Shaping a nanobody against GemA

A lone phenylalanine sits among lysines and arginines on a mostly helical patch of the regulatory protein GemA, from Thermodesulfobacteriota. This patch is the target site for a 112-residue nanobody. All structures and effects here are computed, with predicted interface quality deciding each outcome in place of a laboratory measurement.

Target: MDRNAMLAKIHIGRKTMGWDEDAYRDVLRGRYGVDSAAKLKPADLADMCAYLAGQGVSFKPAAKAKEKARWYAIPDRTPHCQQKRYIAALWRALGWKASGLDTRCKKQFGVDKFLWLHDQDKLQILAKDLHNRCKKRGIDPTPC

Starting nanobody: EVQLVESGGGLVQAGGSLRLSCVASGIISDDNVMAWYRQPPGNERDWVATIYGSRKVYADSVKGRFTVSRDNAKNTLYLQMNSLEPEDTATYYCWDSYRDIWGQGTLVTVSS

A model of the two together, with the target as the first chain:
Amino acid sequence: MDRNAMLAKIHIGRKTMGWDEDAYRDVLRGRYGVDSAAKLKPADLADMCAYLAGQGVSFKPAAKAKEKARWYAIPDRTPHCQQKRYIAALWRALGWKASGLDTRCKKQFGVDKFLWLHDQDKLQILAKDLHNRCKKRGIDPTPC
Amino acid sequence: EVQLVESGGGLVQAGGSLRLSCVASGIISDDNVMAWYRQPPGNERDWVATIYGSRKVYADSVKGRFTVSRDNAKNTLYLQMNSLEPEDTATYYCWDSYRDIWGQGTLVTVSS
């Protein structure tokens, strides 16, 4: 089992056990004499994973929850929330990764996050461009 | 392969005007979102303006002074820069969203 896989299991276990930063560091210090999982030797990483499994931690995936959460949850109080939900739906219908929407906003308007895009003219440009791309591909641009 | 070539840069006094051109070696259309960026000496590229069809948006620092436009028959994007200030000194780049490509840049120097 590679190092990154063991670190991912430790991260899952930390969240499952409800350890805040201080509690997590106390476990690392108490068991291994280190203040960071990055300093754990391979044998200590394996031991930590075994310890967490022995405490009843399941390493089966949050991946299903992560996939649901990776699409934009746009709260009702977000400025222009309906327009943003429409834009996100068009982006998804084009088959593009949700993370790419932030990248597009940065390149197209110099705004680092899609949710920070407040200018109606910029939102209209984005919505119209995506709508036209859906039409060209034969994708119904009217979500619902 | 399509390339973008900027031109029209040079030395200009504060308060002056310049018109930058970005010529594409392939077809551009109203369906392409295109933008101007600038990179001041020793700094990151900053967004300047974006055009899509007849829709235009500008960075706050250039609003009212700069105008982006496009001539699709000439495959050319323009940036009209008026009331230039020393802070406008930068290399100016055009960007085509459809192909995700940049031009080589054209240097604008605004002297006080």

Numbering is sequential along each chain. The nanobody meets the target with its three binding loops, CDR1 to CDR3, and framework residues Y37 and W47. Every replacement is in the nanobody, and each variant is compared with the working design, the best so far.

What happens with Y to F at position 52 in CDR2 and D to E at position 100 in CDR3?

Result: The predicted effect is negative, and the variant has no reliable pose. Y52 lay against target I125, K128 and D129 and hydrogen bonded to N132, while D100 formed a salt bridge with target K107. Losing the tyrosine hydroxyl may matter, but the replacements cannot be judged separately.

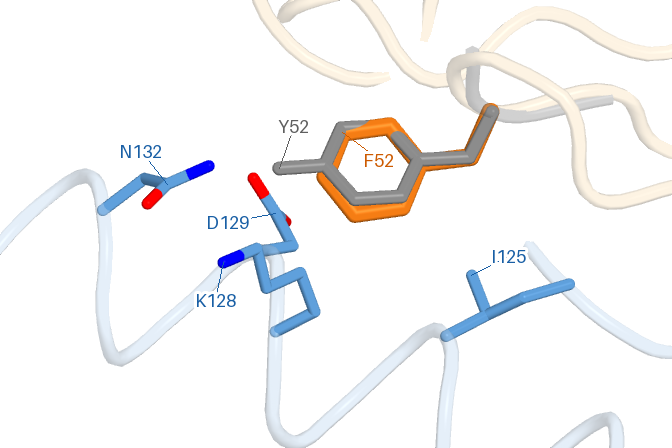
Y to F at position 52, overlaid on the earlier pose, with the old side chain gray, the new one orange and target I125, K128, D129 and N132 blue. The close-ups each come from a single predicted structure, whose polar contacts are dashed; some don't hold up in repeat predictions, and the text doesn't count them.

What does A to V at position 35 in CDR1 do?

Result: It has a positive predicted effect and enters the working design. Alanine had no consistent target contact. Valine grazes target K107 and Q108, and nanobody W47 gains packing against Q108, suggesting that the extra carbons fill a small gap.

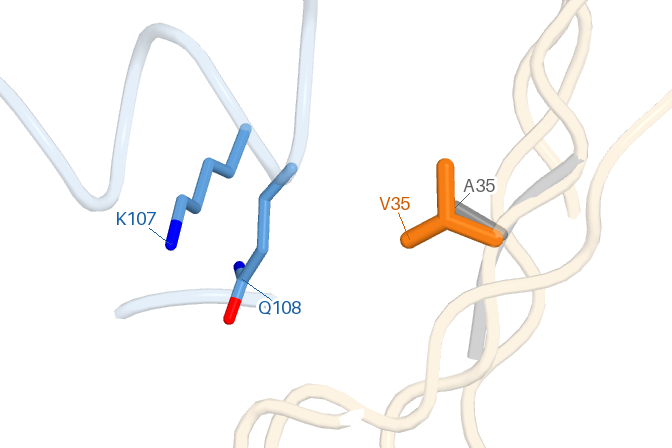
A to V at position 35 near target K107 and Q108, with the old nanobody overlaid on the new pose.

How does Y to W at position 52 fare?

Result: The predicted effect is strongly negative. Tyrosine rested on target I125, K128 and D129, whereas tryptophan yields no dependable pose. Its double ring may be too bulky here.

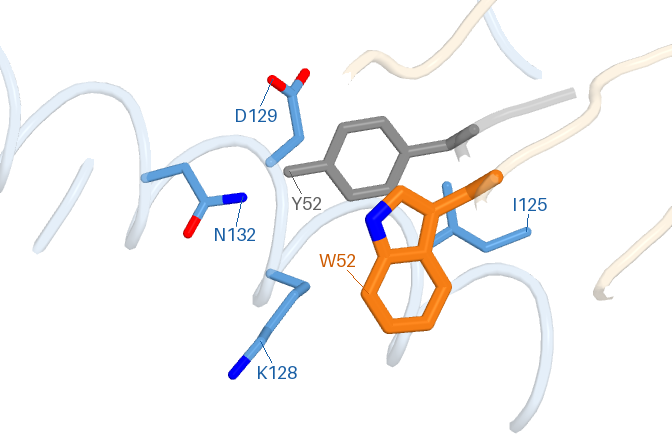
Y to W at position 52, with target I125, K128, D129 and N132.

What follows from V to I at position 33 in CDR1?

Result: The predicted effect is negative. Isoleucine keeps valine's packing on target Q108 and D129 and adds I125. Nanobody Y52 and Y98 gain hydrogen bonds to target N132 and D129 respectively, while nanobody D31 loses its bond to N132. These contacts do not readily explain the decline.

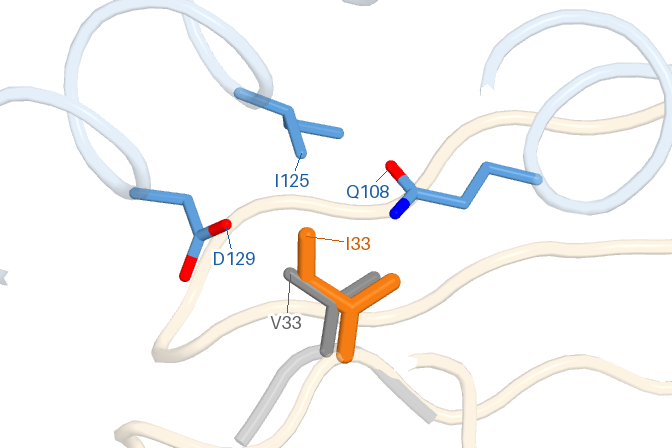
V to I at position 33, with target Q108, I125 and D129.

What about V to T at position 33 with R to L at position 55 in CDR2?

Result: Together they have a positive predicted effect, and both are kept. Threonine, similar to valine in shape, still packs on target Q108 and now hydrogen bonds to D129. Leucine retains arginine's packing on target I125 and K128, adds Q124, and removes a positive charge beside K128. Either replacement could account for the gain.

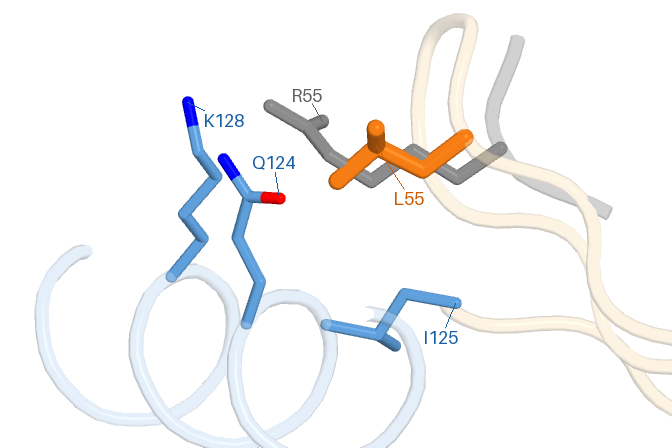
R to L at position 55, with target Q124, I125 and K128.

How does the design respond to D to R at position 100?

Result: A large negative effect is predicted, with no trustworthy pose. Aspartate paired with target K107, so reversing the charge probably turns attraction into repulsion.

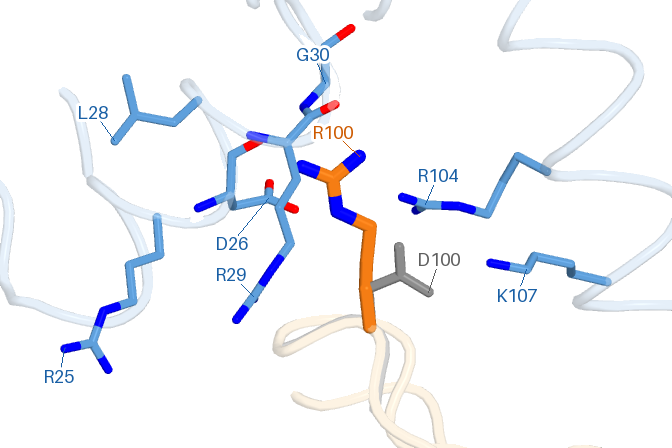
D to R at position 100, overlaid on the earlier pose, with target residues including R29, R104 and K107.

What comes of T to I at position 50 in CDR2 and Y to M at position 98 in CDR3?

Result: The predicted effect is strongly negative, and the placement becomes uncertain. T50 hydrogen bonded to the backbone of target Q108 and packed on F109 and I125, while Y98 touched target D22 and R133. Isoleucine lacks a hydroxyl and methionine lacks a ring, and either loss could be responsible.

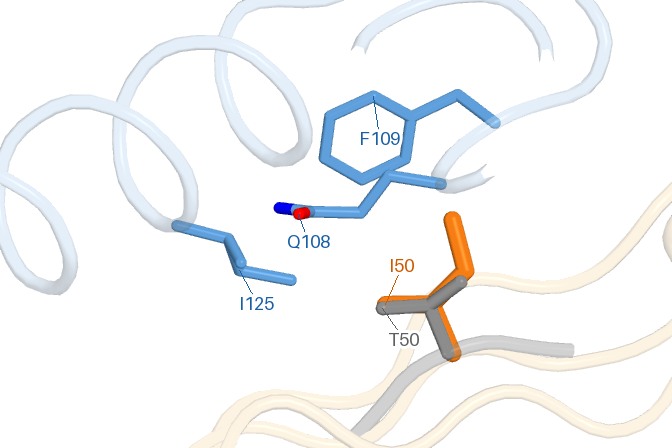
T to I at position 50, overlaid on the earlier pose, with target Q108, F109 and I125.

And T to V at position 50 with L to M at position 55?

Result: This pair has a strongly negative predicted effect. Valine packs on target Q108, F109 and I125 but loses the hydrogen bond to the Q108 backbone, as does nanobody W47 in the shifted pose. Methionine keeps target I125 and K128 but loses Q124. The threonine hydroxyl may anchor this region, although it is never removed alone.

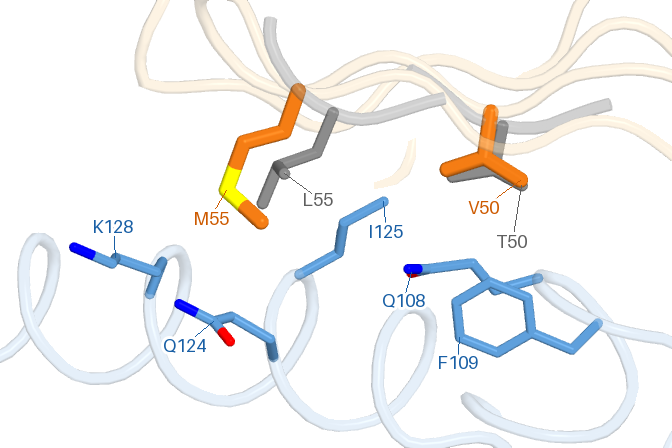
T to V at position 50 and L to M at position 55, with target Q108, F109, Q124, I125 and K128.

What do W to Q at position 95 and D to N at position 100, both in CDR3, bring?

Result: The predicted effect is large and negative. The pose moves, and glutamine keeps none of tryptophan's packing on target K107 and Q108. Neutral asparagine only brushes K107, where aspartate made a salt bridge. Both losses plausibly contribute.

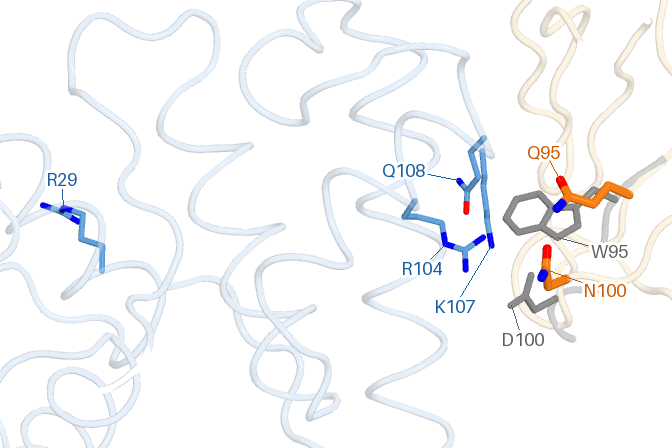
W to Q at position 95 and D to N at position 100, with target R29, R104, K107 and Q108.

What does L to E at position 55 change?

Result: The predicted effect is negative. Glutamate still packs on target I125 and K128 and gains a salt bridge with K128. However, it loses Q124, and nanobody T50 loses I125. Leucine's nonpolar packing appears more valuable here than a charge pair.

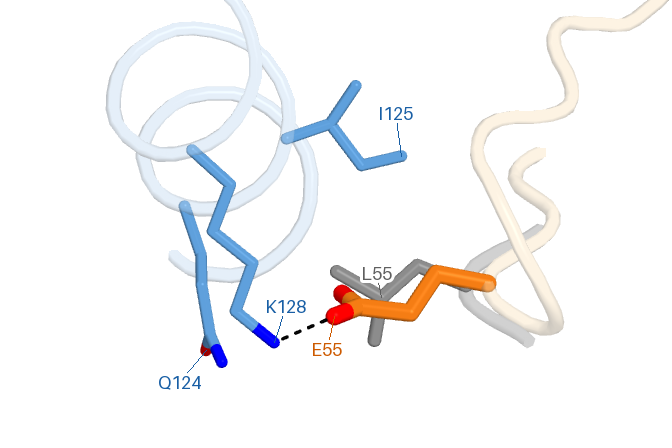
L to E at position 55, with target Q124, I125 and K128.

How do S to D at position 97 in CDR3 and D to E at position 100 fare?

Result: Their predicted effect is positive, and both join the working design. Serine made only a backbone hydrogen bond with target R133. Aspartate keeps it and adds salt bridges with target R104 and R133, plus hydrogen bonds with R104 and Q108. The longer E100 switches from target K107 to R104. These gains seem to outweigh D97's closeness to the like-charged target D129 and nanobody W95's lost contact with Q108.

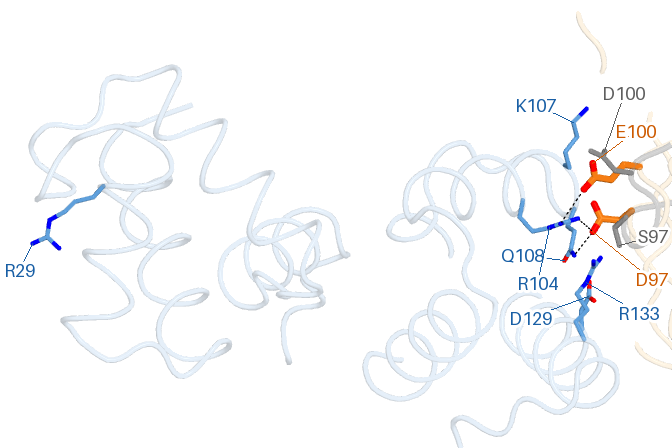
S to D at position 97 and D to E at position 100, with target R104, K107, Q108, D129 and R133.

What happens with T to P at position 33 and Y to F at position 52?

Result: A strongly negative effect is predicted, without a reliable pose. Proline cannot supply threonine's hydrogen bond to target D129 and may distort the loop. Phenylalanine removes the hydroxyl from the ring beside target I125, K128 and D129. Their separate costs are unknown.

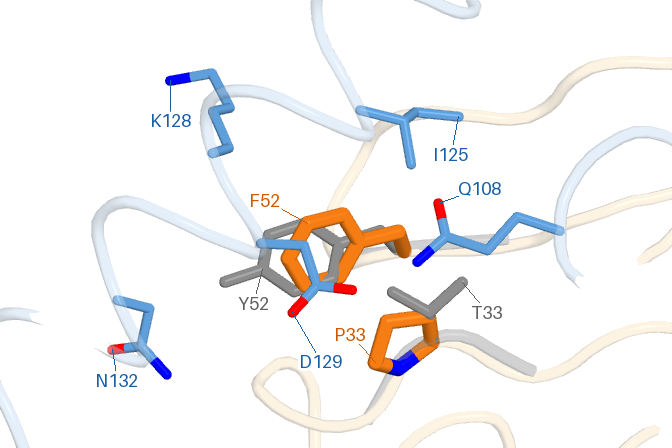
T to P at position 33 and Y to F at position 52, overlaid on the earlier pose, with target Q108, I125, K128, D129 and N132.

What about T to S at position 33 with E to D at position 100?

Result: The predicted effect is strongly negative. Serine hydrogen bonds to target Q108, giving up threonine's packing there and its bond to D129. D100 returns from target R104 to K107, and nanobody D97 loses its packing and backbone bond with R104. Shortening both side chains may loosen the fit.

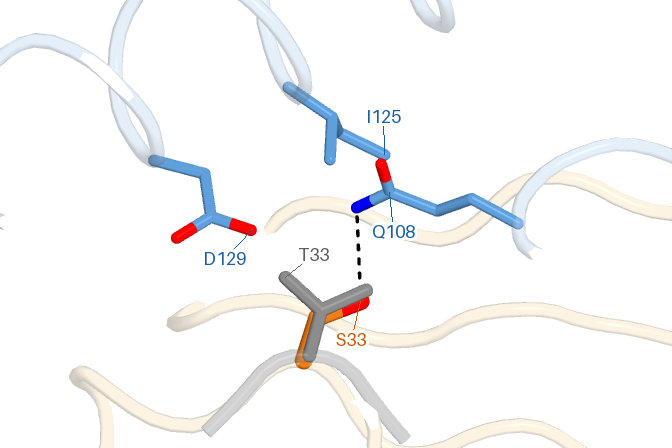
T to S at position 33, with target Q108, I125 and D129.

What does D to T at position 97 do?

Result: Its predicted effect is negative. Threonine still packs on target Q108 and hydrogen bonds with R133, but the salt bridges to R104 and R133 disappear. This suggests that aspartate's charge matters.

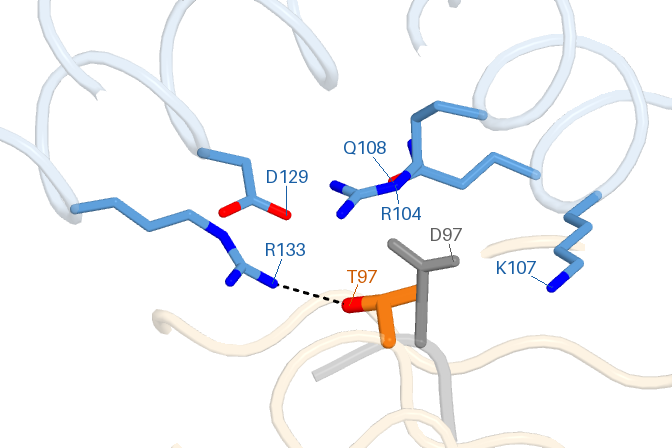
D to T at position 97, with target R104, Q108 and R133.

And D to P at position 97?

Result: The predicted effect is negative. Of aspartate's contacts, proline retains only packing on target Q108. New packing by nanobody W47 on target Q108 and Y98 on target R133 apparently cannot offset the lost polar bonds.

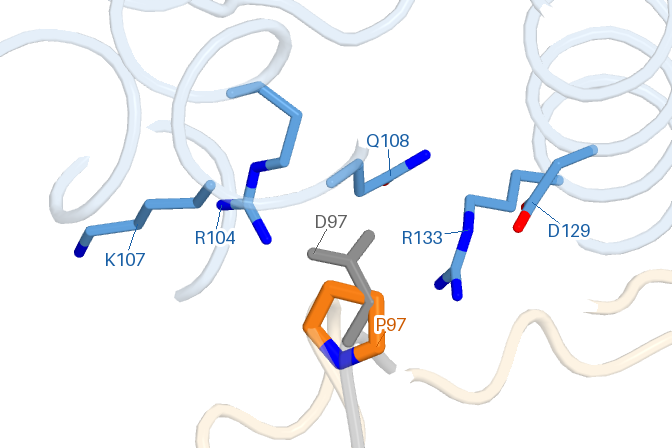
D to P at position 97, with target R104, Q108 and R133.

How does T to H at position 33 fare?

Result: The predicted effect is large and negative, and no dependable pose emerges. Threonine fitted against target Q108 and D129, where a histidine ring probably lacks room.

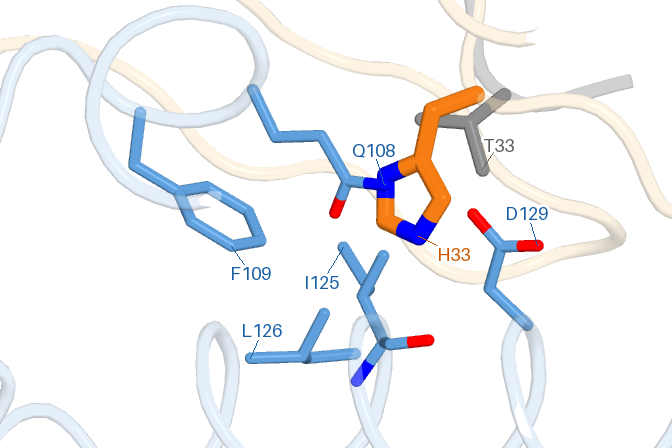
T to H at position 33, overlaid on the earlier pose, with target residues including Q108, I125 and D129.

The best design carries T33, V35, L55, D97 and E100. It is predicted to be far better than the start, with moderate confidence in its interface.

Final nanobody: EVQLVESGGGLVQAGGSLRLSCVASGIISDDNTMVWYRQPPGNERDWVATIYGSLKVYADSVKGRFTVSRDNAKNTLYLQMNSLEPEDTATYYCWDDYREIWGQGTLVTVSS

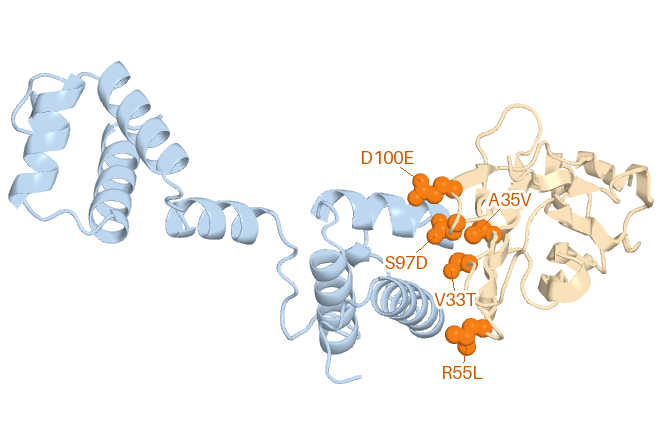
The final complex, with the target pale blue, the nanobody pale orange and the replaced side chains as orange spheres.

The predictions favor a nanobody with acidic side chains facing this target's arginines: D97 between R104 and R133, and E100 beside R104. They favor compact residues around target Q108, with valine at position 35 and threonines at 33 and 50 for hydrogen bonds to target D129 and the Q108 backbone. Against target I125 and K128, they favor Y52 and L55. Nanobody W95 and Y37 meet target K107, W47 and V57 cover target F109, and D31 pairs with target K136, though none of these is tested alone.

The predictions argue against larger residues at nanobody positions 33 and 52, charge at 55, loss of the acid at 97 and positive charge at 100. On the weaker evidence of paired replacements, they also discourage removing the hydroxyls at 50 and 52 or the tryptophan at 95.